Target, the BREX-3 system P-loop-containing protein BrxF from Chloroflexota: MHGSSIDETALDTAVSHFLASSPYHACLFLIHPEILRLKTAVSHLNRVYNWPTFSVGLELSQALLPIAPKQRSRQANRILPKLVKDYAPGPLLCADIDLLFEPSLSLDPLMLLRQISRQVTLVVGWPGTYQNGILAYAVPEHAHYRTWDSPDLCDHCLFPL

Starting design, an 83-residue minibinder: SLFLKLLKNLKLIFENYLDDPEFSSKIYEDTAKNTAESDLSEEDLKIFKKFFEAFEEGEEEIKEAVKEMEEIIKELEEEEEEN

The predicted pose of the binder on its target:
Amino acid sequence: MHGSSIDETALDTAVSHFLASSPYHACLFLIHPEILRLKTAVSHLNRVYNWPTFSVGLELSQALLPIAPKQRSRQANRILPKLVKDYAPGPLLCADIDLLFEPSLSLDPLMLLRQISRQVTLVVGWPGTYQNGILAYAVPEHAHYRTWDSPDLCDHCLFPL
Amino acid sequence: SLFLKLLKNLKLIFENYLDDPEFSSKIYEDTAKNTAESDLSEEDLKIFKKFFEAFEEGEEEIKEAVKEMEEIIKELEEEEEEN
Repeated sequence: MHGSSIDETALDTAVSHFLASSPYHACLFLIHPEILRLKTAVSHLNRVYNWPTFSVGLELSQALLPIAPKQRSRQANRILPKLVKDYAPGPLLCADIDLLFEPSLSLDPLMLLRQISRQVTLVVGWPGTYQNGILAYAVPEHAHYRTWDSPDLCDHCLFPL
Repeated sequence: SLFLKLLKNLKLIFENYLDDPEFSSKIYEDTAKNTAESDLSEEDLKIFKKFFEAFEEGEEEIKEAVKEMEEIIKELEEEEEEN
């Protein structure tokens, strides 16, 4: 339970630095392995900045479930940018991103989110860690654990909670 | 309405479970956790917990749950149209 608390001042400072830096791929990753802590951070930013919240899991599953399994990978790459585009220019608070890591969808979640962030400023709750230049989804014992070594992201785009 | 949106999503998951249980089960697990931790009222969460129990019980219970969710959705959509 104590892992759900956040340093609100540090978070607000990180967001301000991110926005001021104006990166070409305007995607800020809030990083923590615990989902409740990510929800707390997103809820804080929603309240303070009145930015809309977008549940990737909810929105994408609604679009993909009616689609034939063989088509879902290609459709996911098309559908997510289309759904997020309605929130341009952002910021948009993206939560519940676990579905992007489903192996049957064959996505590169980091690349996909970076590509979308050229048109919509994103603040993303990323369930994982960032240590020693390695961005990870989940923990090593997780079936869908995945890493990016030295991701092509600016220093202001990654904020461990 | 958050309740209506989540209920429609859960119904869709249940409907697809019979045809694609592995994909639907993964989405179900994520959805159930997120719903339980959402800002829904205690009464609304109690409704979802009933459907979560039905998912764990089996195919007949899933089919009955779909029918019940359909009725709740229909009633709520009619109420929203009356404004």

The site on BrxF combines nonpolar helical residues, including L58, L65 and L99, with polar S61 and Q62 and charged K39, R72, D96, D98 and E102. In the starting design, binder helix 1 lies against target L58, Q62 and L65, while helix 2 reaches from target R72 to K39. All structures and outcomes here are computational predictions, and none has been measured. Each mutant is made from, and compared with, the best design so far, called the incumbent.

## Mutant 1: K5Y, I13V

With K5Y and I13V in helix 1, the mutant underperforms the starting design in silico by a wide margin. Binder K5 originally rests on target L58 and forms a salt bridge with E59, while I13 only grazes target L65. Tyrosine cannot supply that charge, which may matter, but the mutant has no reliable pose from which to read new contacts.

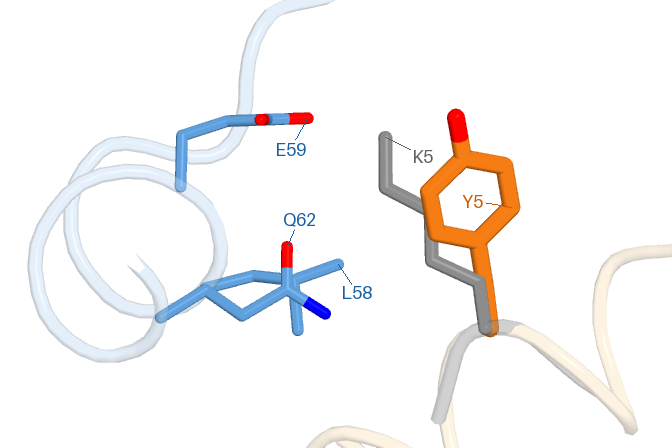
K5Y overlaid on the incumbent's pose, with the old side chain in gray, the new one in orange, and target L58, E59 and Q62 in blue. Throughout, dashed lines are the polar contacts of just the one model drawn; only those that persist from model to model count as bonds in the text.

## Mutant 2: L12R, F23L, N34Q

The combination of L12R, F23L and N34Q greatly underperforms in silico. In the incumbent, L12 lies against target Q62, L65 and P66, F23 sits among L65, R72, L99 and L105, and N34 brushes K39 and D96. Charging one nonpolar contact and shrinking another could explain why no dependable complex is predicted.

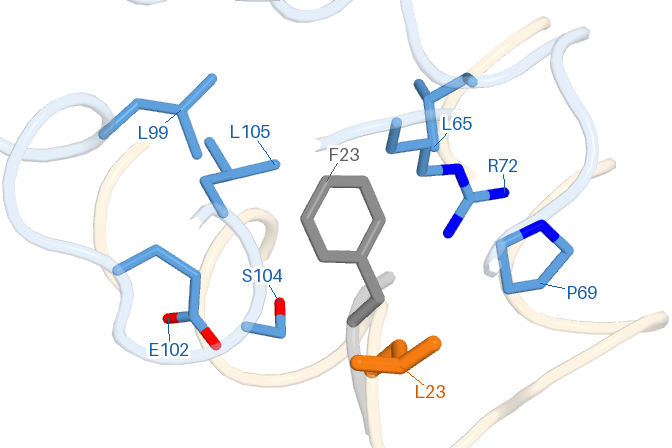
F23L overlaid on the incumbent's pose, among target L65, R72, L99 and L105.

## Mutant 3: L6K, L12M, D30A, E37Q

Together, L6K, L12M, D30A and E37Q fall far short of the incumbent in silico, leaving the binder's placement uncertain. L6K puts a charge where leucine meets target L58, and E37Q removes the charge paired with target K39. Either may be costly, although neither is separated from the conservative L12M or from D30A near target D98.

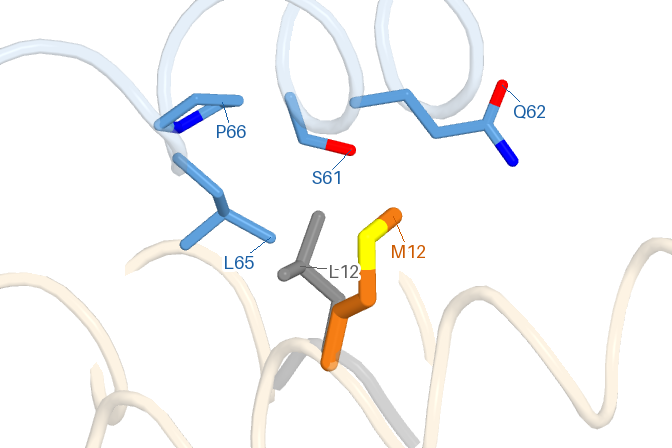
L12M beside target S61, Q62, L65 and P66.

## Mutant 4: K5R, I27R

A mutant carrying K5R and I27R underperforms heavily in silico. K5R preserves the charge facing target E59, whereas I27R replaces a nonpolar helix 2 contact with target S61 and L65. A long, charged side chain plausibly fits poorly there, but no trustworthy pose is available to confirm this.

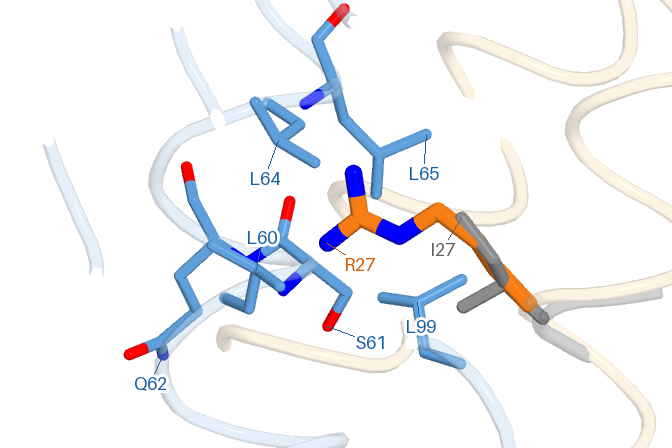
I27R superimposed on the incumbent's pose, near target S61, L64, L65 and L99.

## Mutant 5: K5R, L12S, I13V, K33Y

The changes K5R, L12S, I13V and K33Y yield a mutant that underperforms in silico. Serine offers much less surface than binder L12 for covering target L65 and P66, while the replaced I13 and K33 make only marginal contact, with target L65 and I35 respectively. Lost packing at position 12 is one possible cause, though the new contacts are unresolved.

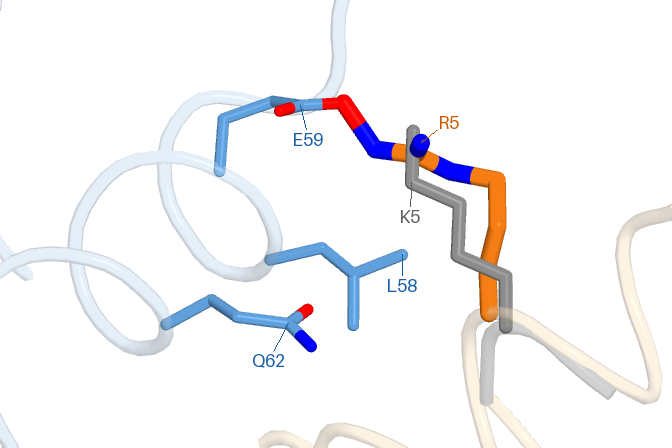
K5R beside target L58, E59 and Q62.

## Mutant 6: K5P, L12F, F23H, E37Y

Introducing K5P, L12F, F23H and E37Y causes a large drop in silico, with no convincing pose. The charges that pair with target E59 and K39 both disappear, and proline may distort helix 1. Beside target L65, position 12 becomes bulkier and position 23 more polar, so several causes are plausible.

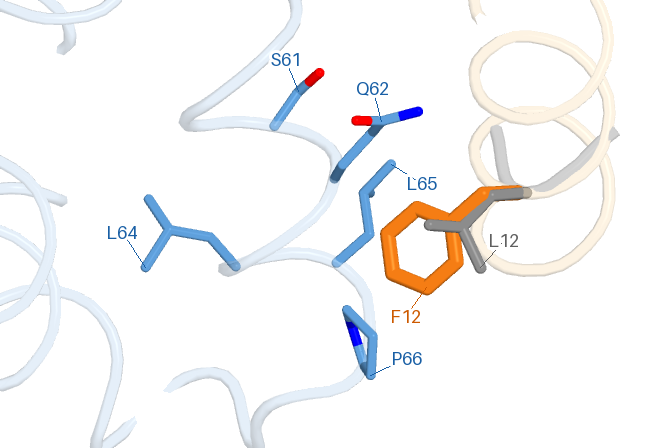
L12F overlaid on the incumbent's pose, near target Q62, L65 and P66.

## Mutant 7: L12Q, F23E, E37W

This mutant combines L12Q, F23E and E37W and underperforms severely in silico. Two nonpolar contacts with target L65 turn polar or charged, and tryptophan cannot keep the salt bridge to target K39. Although target R72 is nearby, glutamate at position 23 probably suits the surrounding leucines poorly. The modelled complex is too uncertain to check this.

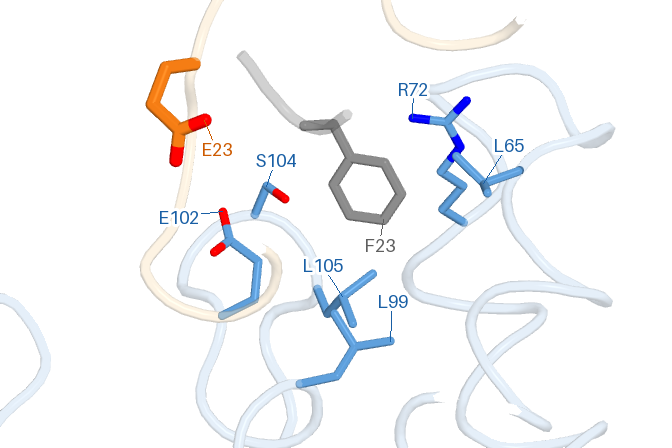
F23E placed on the incumbent's pose, among target L65, R72, L99 and L105.

## Mutant 8: K5I, N16V

Pairing K5I with N16V leaves the mutant far behind in silico and without a credible placement. Binder K5 gives up its charge opposite target E59, and N16 gives up its amide beside target L65. Both replacements branch close to the backbone, which may also suit helix 1 poorly.

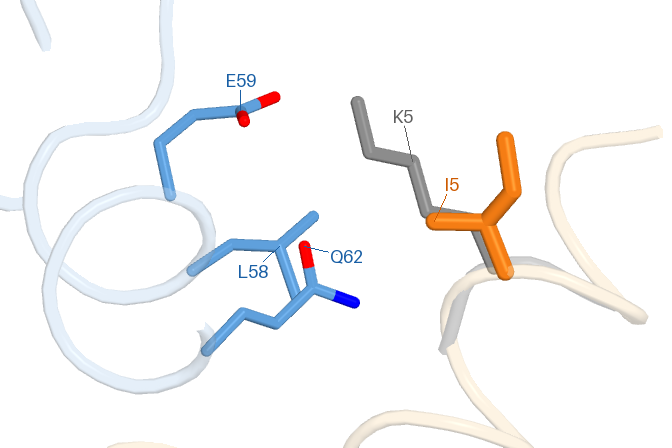
K5I overlaid on the incumbent's pose, beside target L58, E59 and Q62.

## Mutant 9: L12Q, K33M, E37D

With L12Q, K33M and E37D, the mutant underperforms in silico, so the starting design remains the incumbent. Glutamine brings a polar group to target L65, methionine removes a charge near target I35, and aspartate shortens the reach toward target K39. No reliable pose emerges to distinguish these effects.

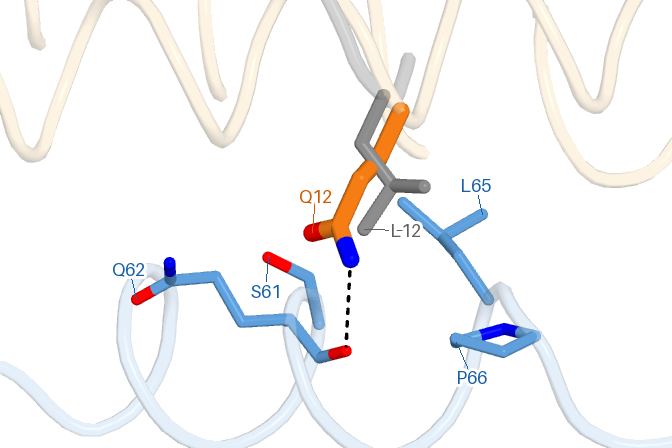
L12Q beside target S61, Q62, L65 and P66.

## Mutant 10: S24A, T31Q, E82K

The mutant bearing S24A, T31Q and E82K outperforms the starting design in silico and becomes the incumbent. Position 24 loses a faint contact with target L65, position 31 gains one with L58, and position 82 in helix 4 makes no lasting contact either way. Elsewhere, binder K33 and N34 settle against target I35 and D96 respectively, while L12 leaves P66. Alanine and glutamine favor helices more than serine and threonine do, so a steadier helix 2 is a possible explanation.

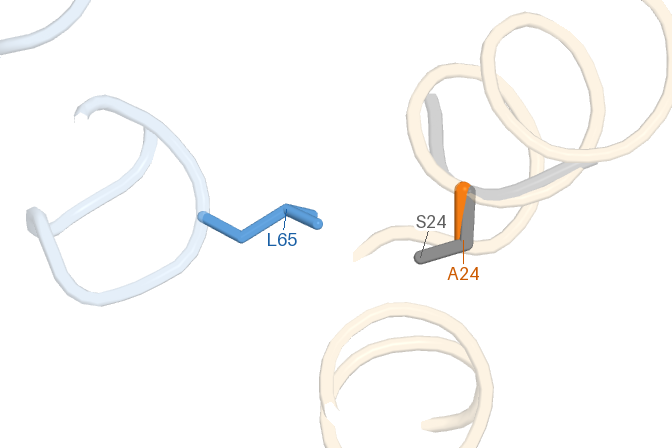
S24A beside target L65.

## Mutant 11: I27V, A36S

Adding I27V and A36S in helix 2 gives a mutant that outperforms in silico, and both changes are kept. The smaller valine retains target S61 but loses L65, while position 36 has no persistent contact before or after. Binder N9 gains a hydrogen bond to the backbone of target Q62, L12 regains P66, and K26 meets E102, as F23 withdraws from L99 and E102. This pattern suggests a small reseating of the helices.

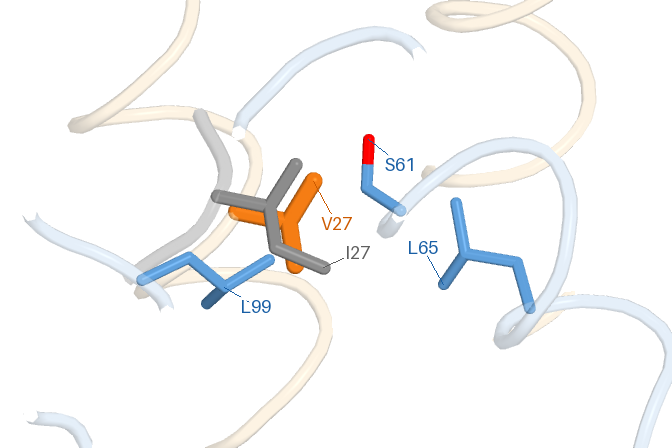
I27V near target S61, L65 and L99.

## Mutant 12: N9L, N16K, K26I, L76V

The set N9L, N16K, K26I and L76V outperforms the incumbent in silico and is carried forward. Binder L9 gives up asparagine's hydrogen bonds and lies against target L58, S61 and Q62. K16 still touches target L65 but lacks the hydrogen bonds N16 makes to its backbone and to R72. I26 keeps the contact with target E102, and V76 in helix 4 stays off the interface.

Binder F23 also gains target L64 and V27 recovers L65, while the K5 salt bridge and the contacts with target P66 and P69 lapse. Better nonpolar packing may outweigh the lost polar bonds, though no single change can be credited.

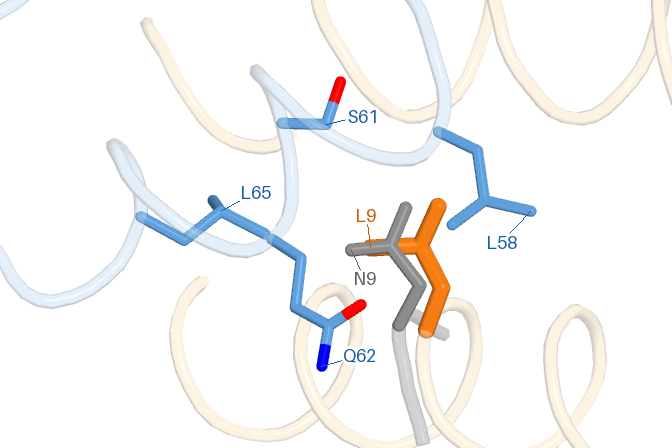
N9L among target L58, S61, Q62 and L65.

## Mutant 13: K16N, Q31A, N34S

The reversion K16N, together with Q31A and N34S, underperforms in silico and is not kept. Position 16 stays on target L65, A31 grazes L58, and S34 retains D96 while adding a backbone hydrogen bond to K39. Binder K5 regains its salt bridge and K33 rests on target D98, but L9 loses L58. That loss may count for more than the gains, although the contacts give no clear answer.

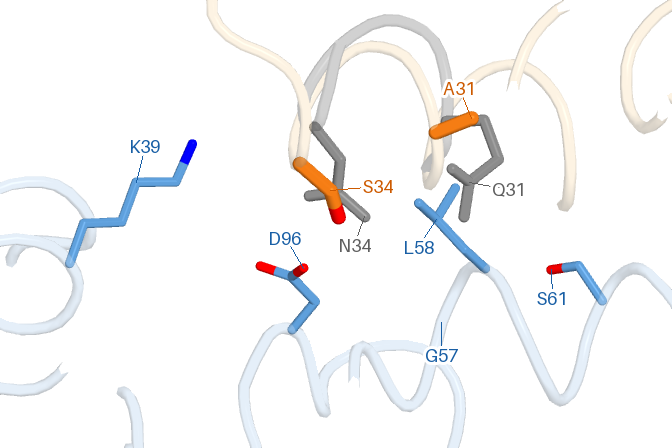
N34S and Q31A with target K39, G57, L58, S61 and D96.

## Mutant 14: L12E, D30T

Combining L12E and D30T makes the mutant underperform by a large margin in silico. T30 rests against target G57 and removes a negative charge close to target D98, which looks favorable. Binder K5 also gains target L58 and E59, and I13 gains L65. However, E12 scarcely reaches L65, which leucine covers in the incumbent, making position 12 the likelier source of the decline.

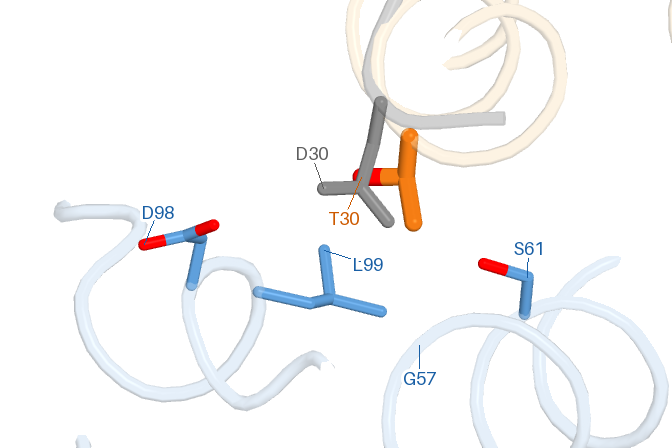
D30T near target G57, S61, D98 and L99.

## Mutant 15: F23Y, A24F

With the neighboring changes F23Y and A24F, the mutant greatly underperforms in silico, and the incumbent stands. Binder F23 nestles against target L64, L65 and R72, with A24 at the edge of L65. An added hydroxyl and a second aromatic ring may crowd this region, but the mutant's pose is too uncertain to tell.

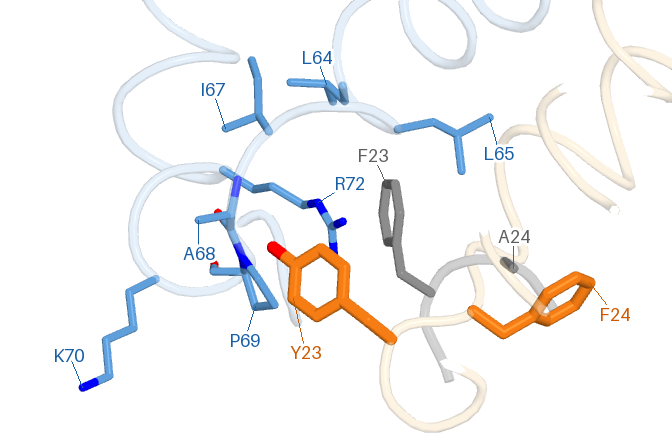
F23Y and A24F overlaid on the incumbent's pose, near target L64, L65, P69 and R72.

## The final design

The best design overall is mutant 12, which carries N9L, N16K, S24A, K26I, I27V, T31Q, A36S, L76V and E82K. It far outperforms the starting design in silico, and its interface is predicted with confidence.

Final sequence: SLFLKLLKLLKLIFEKYLDDPEFASIVYEDQAKNTSESDLSEEDLKIFKKFFEAFEEGEEEIKEAVKEMEEIIKEVEEEEEKN

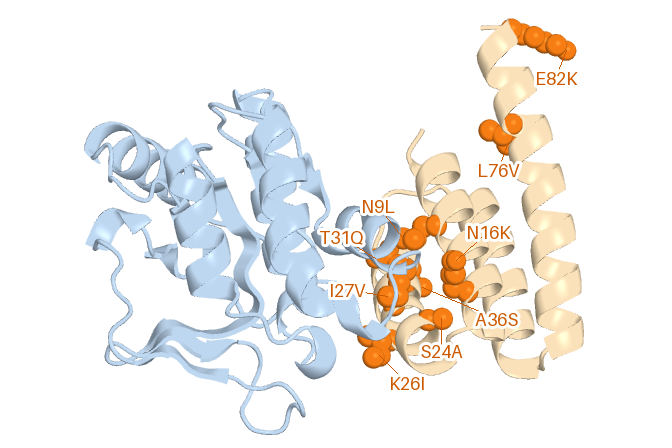
The final complex, with the target in pale blue, the binder in pale orange, and side chains that differ from the start as orange spheres.

## What the predictions favor

The predictions favor a binder that covers the target surface from L58 to L65 with mostly nonpolar side chains. Binder L6 and L9 cover L58, while L12, K16, F23 and V27 gather around L65. Leucine is preferred at position 12, phenylalanine at 23 and a compact nonpolar residue at 27. Every mutant that replaces L12 or F23 underperforms, although each also carries other changes.

Around this center, the modelled interface pairs opposite charges, binder D20 with target R72 and binder K33 with target D98. Binder I26 meets target E102, N34 meets D96, and E37 lies against I35 and K39. The salt bridge from K5 and the hydrogen bonds from N9 and N16 appear dispensable. With the caution that no change is tested alone, the predictions argue against charge at binder positions 6, 12, 23 and 27, against added bulk at 23 and 24, and against trading coverage of the target's leucines for extra polar contacts.